The nanobody covered a surface of helices and neighboring loops on its target, a DUF6950 family protein from Pasteurellaceae. The helices presented leucines and arginines, while the loops mixed nonpolar, polar and acidic side chains.

The target sequence was: MRYLDWEKRLVDVIERHQNQPFLLGTLDCCQFARNCLVALSIENIPEIPNYNSLRDALSVLRELGGISGVAQYLTGKQSVSVLKAKRGDLLMIKSDDPVFNYQALAICVGNVALATGKNGPVPVNRDKWLKCWEI

The starting binder was: EVQLVESGGGTVQPGGSLRLSCEVSGTDIDKHLVGWDRQAPGKQRELVATITWSGIADYADSVKGRFAISRDKDKNTVYLEMNNLKPEDTAVYYCDVDLGGLGDEDADISWGQGTQVTVSS

Modelled complex:
Amino acid sequence: MRYLDWEKRLVDVIERHQNQPFLLGTLDCCQFARNCLVALSIENIPEIPNYNSLRDALSVLRELGGISGVAQYLTGKQSVSVLKAKRGDLLMIKSDDPVFNYQALAICVGNVALATGKNGPVPVNRDKWLKCWEI
Amino acid sequence: EVQLVESGGGTVQPGGSLRLSCEVSGTDIDKHLVGWDRQAPGKQRELVATITWSGIADYADSVKGRFAISRDKDKNTVYLEMNNLKPEDTAVYYCDVDLGGLGDEDADISWGQGTQVTVSS
């Protein structure tokens, strides 16, 4: 269930991530995704376990069951077809880094998704969307 | 079999610089998290730096701004450029690769034999 002004809240959190330094790759995307979920949903979104390095980050990912596992952990839901994706939904998208099994999290903003890139959020086209969690 | 061969260690004065190299065989470094650890005498091994294929790098707080990790995928080689070296950087430096996938429960880290770096005052 979302806040009444969830659209403004989502825009605000995305704006706060503009020009952010890129520190931890896919787990920066997981923290960005969590921050978006916290902003738009009245539900309690669990914290991702702390990590201080990429090695620790991989251990957290393994414990949670990979990128899909993080999404299920954050949402408490099963994935659905990306054809059902709406603004504010959580997505798993195809990425270019084999270390993270070519996967990352993103937030649907309509006809594209936003994931963390080197210089802040970047658009990801629908042909790279793999899974969706309805928020 | 994965093999990692470090080189480039030596003795330098405080404030000096060194460049370590690690040639990896038996796997593509672009598939794995690769990096450097170090172990000073009488201390536990500690993480120094790691890097992914896409260029995402991470550093221990004690070396941020002084060390730079990089890789050359054509040579399957990982580098550590160490600048403004301090006596506390004295250690054996080990190249490492995490062979585990995201579907594995644990890391599967393979190490080199190490190269000595000594910073003498």
């Amino acid at each position: 269930m979302r806040y009444l002004d969830w659209e403004k809240r989502l825009v605000d959190v995305i704006e706060r991530h503009q020009n952010q330094p890129f520190l931890l790759g896919t787990l920066d995307c997981c923290q960005f995704a969590r921050n978006c979920l916290v902003a738009l949903s009245i539900e309690n979104i669990p914290e991702i376990p702390n990590y201080n390095s990429l090695r620790d980050a991989l251990s957290v990912l393994r414990e949670l069951g990979g990128i899909s596992g993080v999404a299920q952990y954050l949402t408490g839901k099963q994935s659905v077809s990306v054809l059902k994706a709406k603004r504010g939904d959580l997505l798993m998208i195809k990425s270019d880094d084999p270390v993270f099994n070519y996967q990352a999290l993103a937030i649907c903003v309509g006809n594209v998704a936003l994931a963390t890139g080197k210089n802040g959020p970047v658009p990801v086209n629908r042909d790279k969307w793999l899974k969706c969690w309805e928020i | 079999e994965v093999q990692l061969v470090e080189s480039g260690g030596g003795t330098v004065q405080p404030g000096g610089s060194l460049r370590l190299s690690c040639e990896v065989s038996g796997t593509d470094i672009d598939k794995h998290l690769v990096g450097w650890d170090r172990q000073a005498p009488g201390k536990q091994r500690e993480l120094v730096a790691t890097i992914t294929w896409s260029g995402i790098a991470d550093y221990a707080d004690s070396v941020k701004g002084r060390f730079a990790i990089s890789r050359d995928k054509d040579k399957n080689t990982v580098y550590l450029e160490m600048n403004n070296l301090k006596p506390e950087d004295t250690a054996v430096y080990y190249c490492d690769v995490d062979l585990g996938g995201l579907g594995d429960e644990d890391a599967d880290i393979s190490w080199g034999q190490g190269t000595q770096v000594t910073v003498s005052s």

Numbering ran sequentially along each chain, without an antibody scheme. Every structure and binding outcome here was computed, and none came from measurement. Each step made replacements in the reference, the best binder up to that point, and was judged against it.

The first step made L102I and G103N in the binder's CDR3. L102 had rested against target L61 and F100, while G103 had no lasting partner. The variant gained predicted affinity and became the reference. I102 kept those contacts and added target N101, and N103 hydrogen-bonded to target N101 and the G65 backbone. Fuller engagement of these loops probably helped, though neither replacement was isolated.

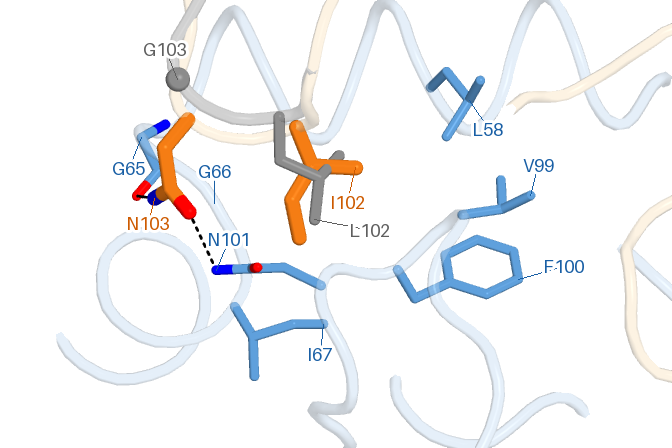
L102I and G103N near target G65, F100 and N101, with old side chains gray, new ones orange and target residues blue. Dashes in these pictures mark polar contacts in a single prediction; only those that persist from model to model count as bonds in the text.

Next came W53P and D106E. Binder W53, in CDR2, had lain against target D96 and P98, and D106, in CDR3, had grazed target R62. In the model the pair seemed favorable to binding, and both were kept. P53 met target P98 and V99, while E106 stayed peripheral. The compact proline may have suited this nonpolar stretch better than tryptophan.

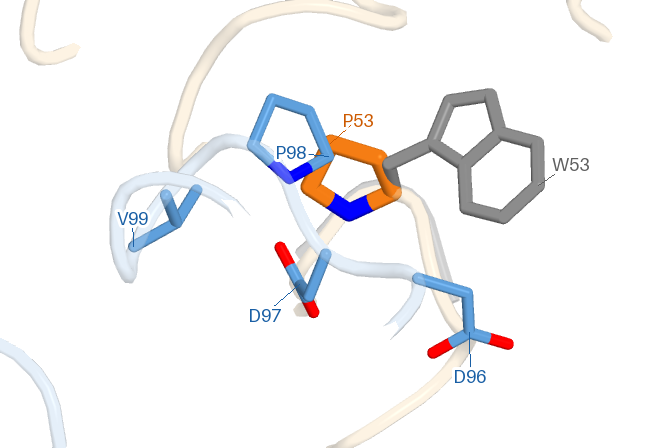
W53P beside target D96, D97, P98 and V99.

I56N and G100I followed. In CDR2, I56 had touched target F22 and L54; in CDR3, the G100 backbone had hydrogen-bonded to target R62. When these were modeled, the complex was greatly destabilized, so the reference stood. I100 preserved the backbone bond, but N56 only brushed target G25 and T26, and binder T52 and S54 lost bonds to target D97. Placing a polar amide at a hydrophobic patch plausibly loosened CDR2, although I100 could also have contributed.

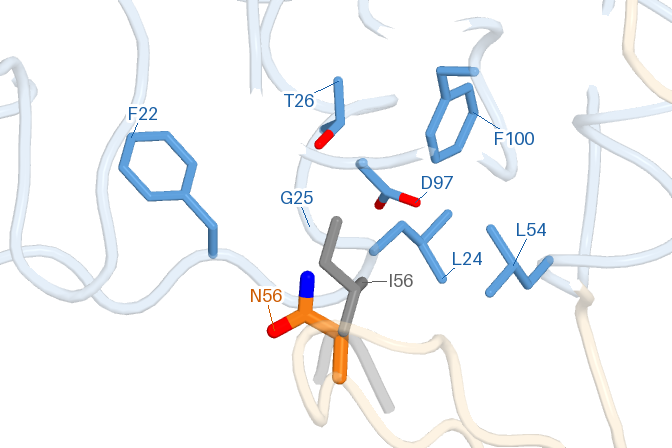
I56N among target F22, G25, T26 and L54.

D96W and D98L replaced CDR3 aspartates that had formed salt bridges with target R55 and R62, respectively. Introducing them brought a steep decline in predicted binding, and they were discarded. The binder could no longer be placed reliably. Hydrophobic side chains cannot balance arginine's charge, and the tryptophan may also have been too bulky.

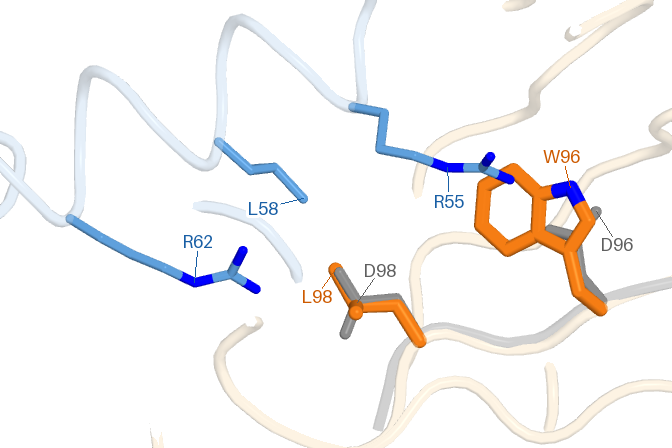
D96W and D98L laid onto the reference pose, near target R55, L58 and R62.

The fifth step combined D58H in CDR2 with L99R in CDR3. D58 had contacted target L24, S53 and L54, whereas L99 had no consistent contact. The pair was favorable for predicted binding and entered the reference. H58 kept those neighbors and added a hydrogen bond to the target N52 backbone. That bond may have helped, but an indirect effect of R99, which found no steady partner, was also possible.

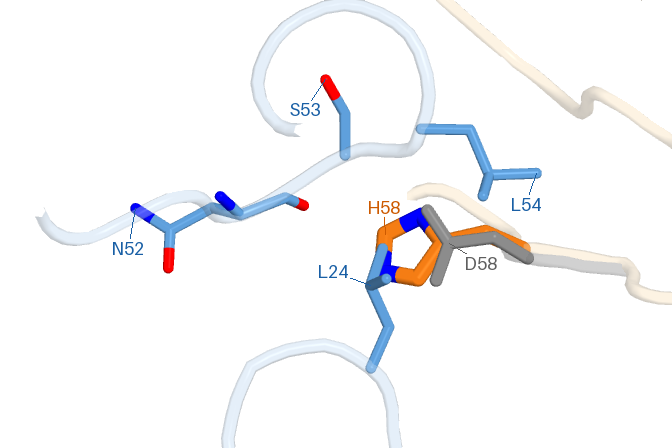
D58H beside target L24, N52, S53 and L54.

H58D then reversed one of those replacements, removing the histidine bonded to target N52, while D98E lengthened the acid paired with target R62. The variant roughly kept its predicted affinity and was not adopted. D58 bonded to the target L54 backbone, and E98 bridged both target R55 and R62. Either these contacts compensated, or histidine had mattered little.

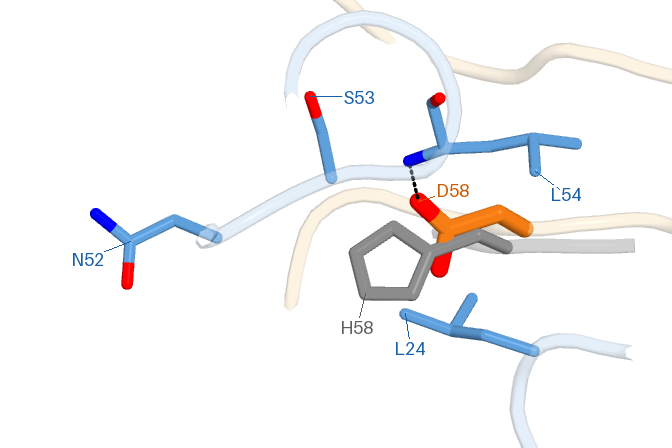
H58D beside target L24, N52, S53 and L54.

The seventh step made D96E and N103Y. Binder D96 had paired with target R55, and N103 by now only skimmed target G65, G66 and N101. Placed in the reference, the pair seemed inconsequential for predicted binding and was left out. E96 retained the salt bridge. Y103 lay along the same target residues and hydrogen-bonded to target Q103 and the I67 and S68 backbones. The contacts did not explain why this richer network brought no gain.

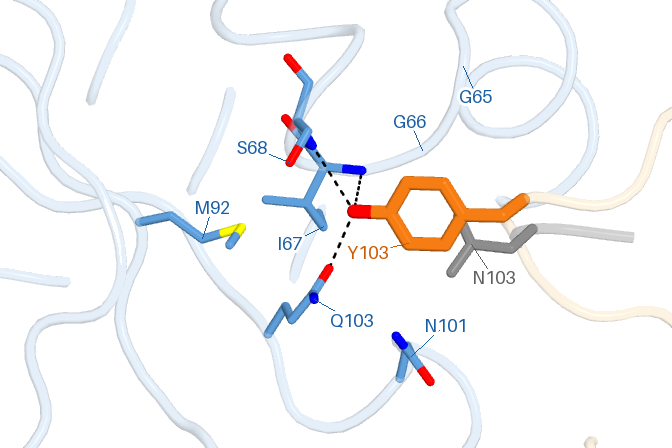
N103Y near target G65, G66, I67, S68, N101 and Q103.

L33Y and E106S came next. L33, in CDR1, had nestled against target L54 and L58, while E106 had scarcely reached target R62. When the pair was modeled, the complex was severely destabilized, and neither was kept. No dependable binding arrangement emerged. Tyrosine's large ring and hydroxyl probably fitted poorly against the leucines, a likelier cause than losing a peripheral glutamate.

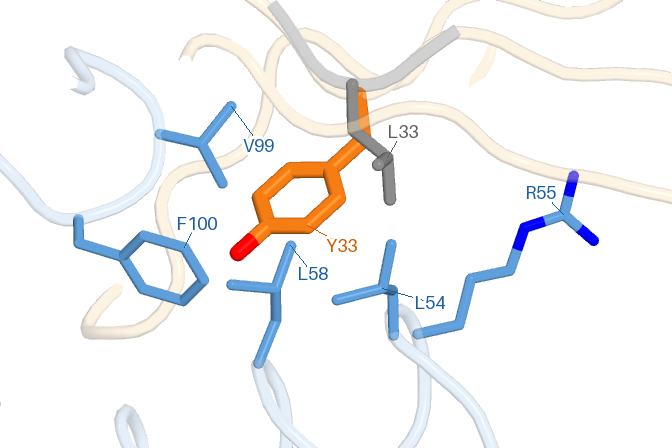
L33Y laid onto the reference pose, near target L54, R55 and L58.

L33F placed phenylalanine at the same leucine contact, and P53R replaced the proline lying against target P98 and V99. Introducing them gave a sharp fall in predicted binding, leaving the reference unchanged. The binder's position was again uncertain. Phenylalanine lacks a hydroxyl, so ring bulk may have been the shared difficulty, though arginine beside a nonpolar loop could also have hurt.

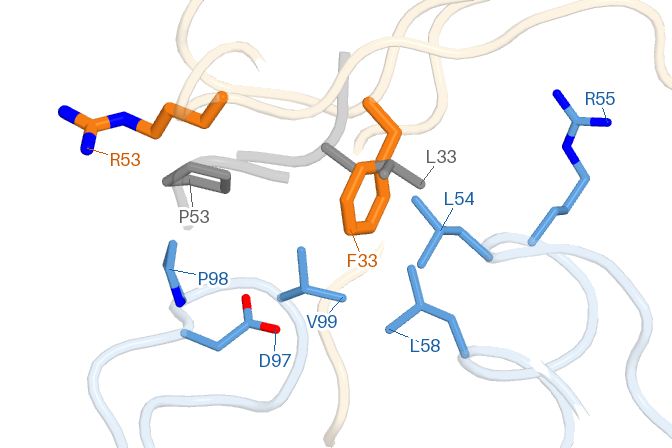
L33F and P53R near target L54, L58, P98 and V99.

The tenth step paired L33M, at the contact with target L54 and L58, with D98E, at the bridge to target R62. The combination was unfavorable for predicted binding and was dropped. Both new side chains kept their partners and also reached target R55, while binder T52 lost target V99. Because D98E had appeared in a neutral step, suspicion fell on methionine, whose flexibility can make it costly to hold still.

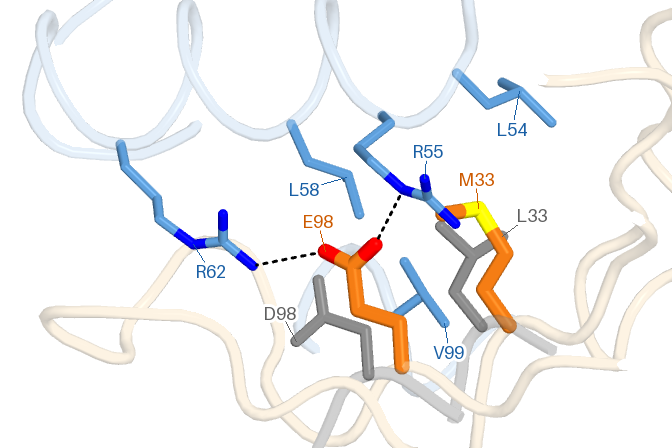
L33M and D98E near target L54, R55, L58 and R62.

T52M and S54H replaced small CDR2 residues that had both hydrogen-bonded to target D97, with T52 also touching target V99. The variant lost much predicted affinity and was set aside. M52 contacted target L54, V99 and F100 but made no bond to D97. H54 still bonded to that aspartate, though no longer through its backbone, and binder I56 lost target L54. Extra nonpolar contact apparently could not replace the close polar network.

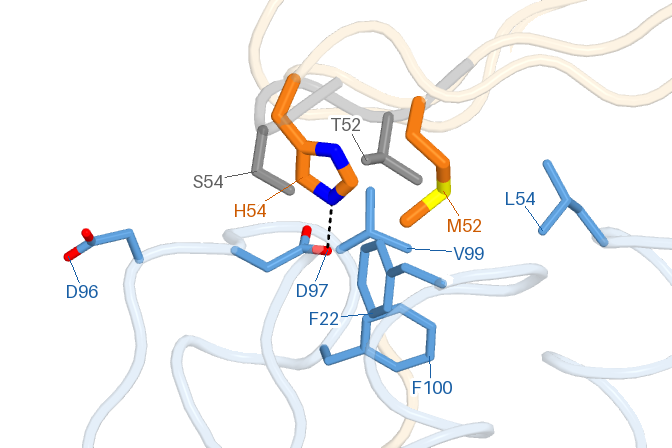
T52M and S54H near target L54, D97, V99 and F100.

G100I was then tried with N103R. The glycine backbone had bonded to target R62, and the asparagine had lightly met target G65, G66 and N101. In the model the pair seemed strongly unfavorable to binding, and it was rejected. No reliable pose was found. As in the third step, isoleucine may have restricted a turn that glycine allowed, although the added positive charge was another candidate.

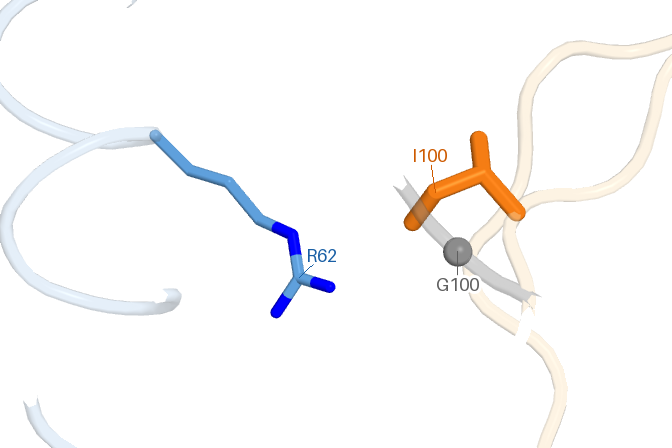
G100I laid onto the reference pose, beside target R62.

L33V shortened the side chain facing target L54 and L58, and E105D shortened a CDR3 acid on the fringe of target R62. When these were modeled, the complex was destabilized, so the reference remained. V33 touched target L54 and V99 but missed L58, and binder I56 and H58 lost target L54. Valine was probably too short to preserve the surrounding packing.

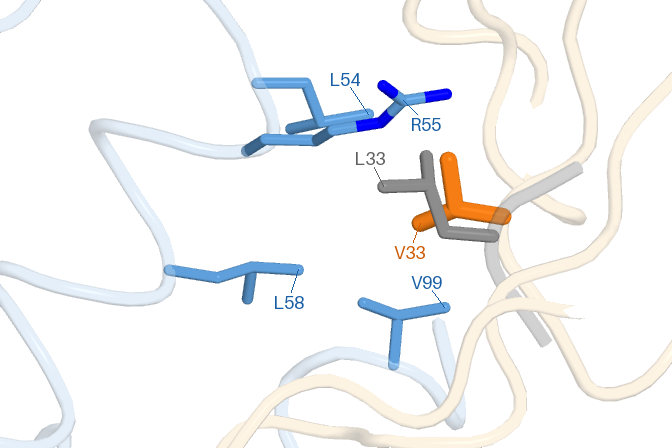
L33V among target L54, R55, L58 and V99.

The fourteenth step made L33I, at the contact with target L54 and L58, and G100K, at the backbone bond to target R62. Introducing them produced a large decline in predicted binding, and neither was retained. The model settled on no trustworthy arrangement. Isoleucine matches leucine in size but branches nearer the backbone, while lysine removed glycine's freedom and put positive charge near an arginine. Either could have been responsible.

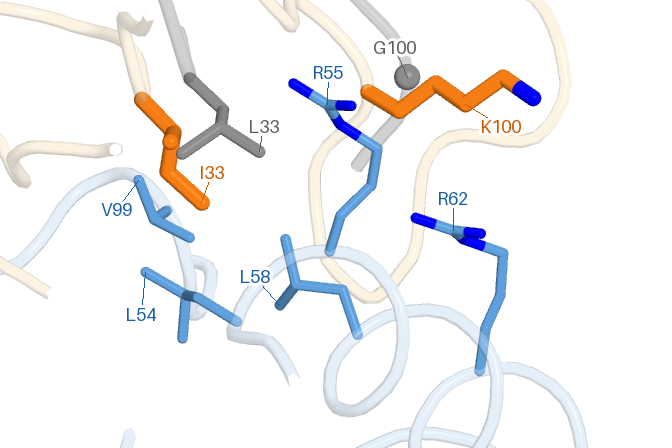
L33I and G100K near target L54, L58 and R62.

D30V and H32V changed CDR1 residues that had only grazed target P98 and V99, respectively. The pair was highly unfavorable for predicted binding and was not carried forward. V30 had no stable contact, and V32 still grazed target V99. Elsewhere, contacts shifted: some formed, but binder L33, T52 and I56 lost target L58, V99 and L54, respectively. The valines may have reshaped CDR1 and disturbed its neighbors.

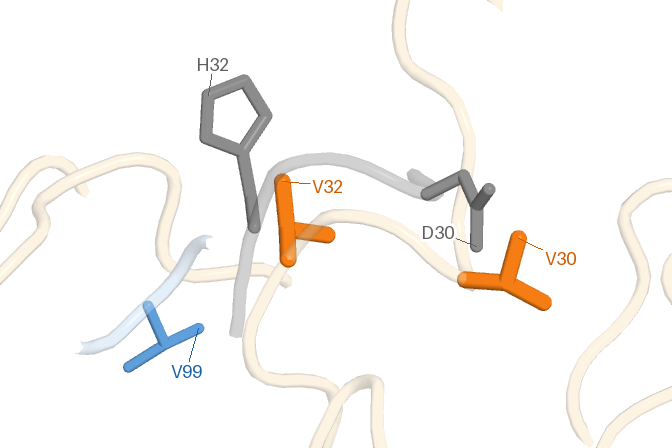
D30V and H32V near target V99.

D98E was then combined with E106F. D98 had formed a salt bridge with target R62, which E106 had merely brushed. The variant kept about the same predicted affinity and did not displace the reference. E98 maintained the bridge, and F106 stayed marginal. Binder H58 lost its bond to target N52, again suggesting that this bond was dispensable.

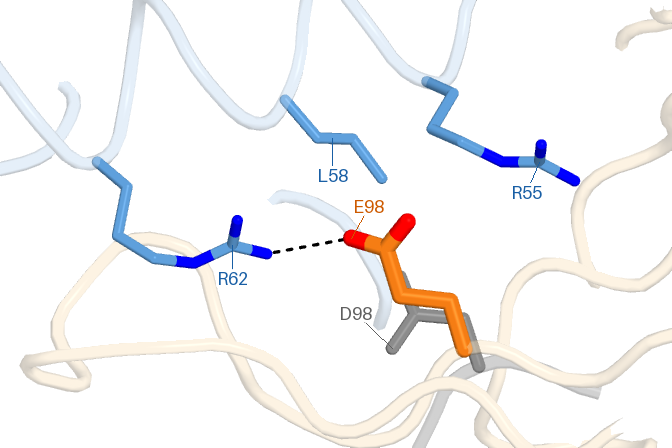
D98E near target R55, L58 and R62.

The best design was therefore the reference from the fifth step, carrying W53P, D58H, L99R, L102I, G103N and D106E. Its predicted binding was far better than that of the starting binder, and its interface was modeled with confidence.

Its sequence was: EVQLVESGGGTVQPGGSLRLSCEVSGTDIDKHLVGWDRQAPGKQRELVATITPSGIAHYADSVKGRFAISRDKDKNTVYLEMNNLKPEDTAVYYCDVDRGGINDEEADISWGQGTQVTVSS

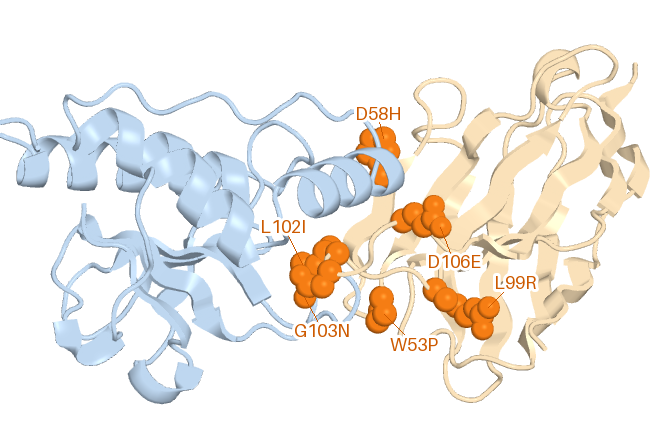
The whole final complex, with the target pale blue, the binder pale orange and side chains differing from the start as orange spheres.

Overall, the predictions favored a binder that met the target's arginines with acids: framework D37 and CDR3 D96 against target R55, and D98 against target R62. Glutamate appeared acceptable at binder positions 96 and 98. The adjacent nonpolar surface favored closely fitting aliphatic side chains, with binder L33 on target L54 and L58, I56 on target F22 and L54, and I102 on target L61 and F100. The target loop from D97 to V99 favored small hydroxyl-bearing residues at binder positions 52 and 54, with proline between them. Binder positions 58, 103 and 106 allowed more variety.

Since replacements always came in pairs, individual preferences remained inferences. With that caution, the predictions argued against exchanging binder L33, giving G100 a side chain, making position 56 polar, enlarging T52 and S54, replacing D96 and D98 with hydrophobic residues, or putting valines at positions 30 and 32.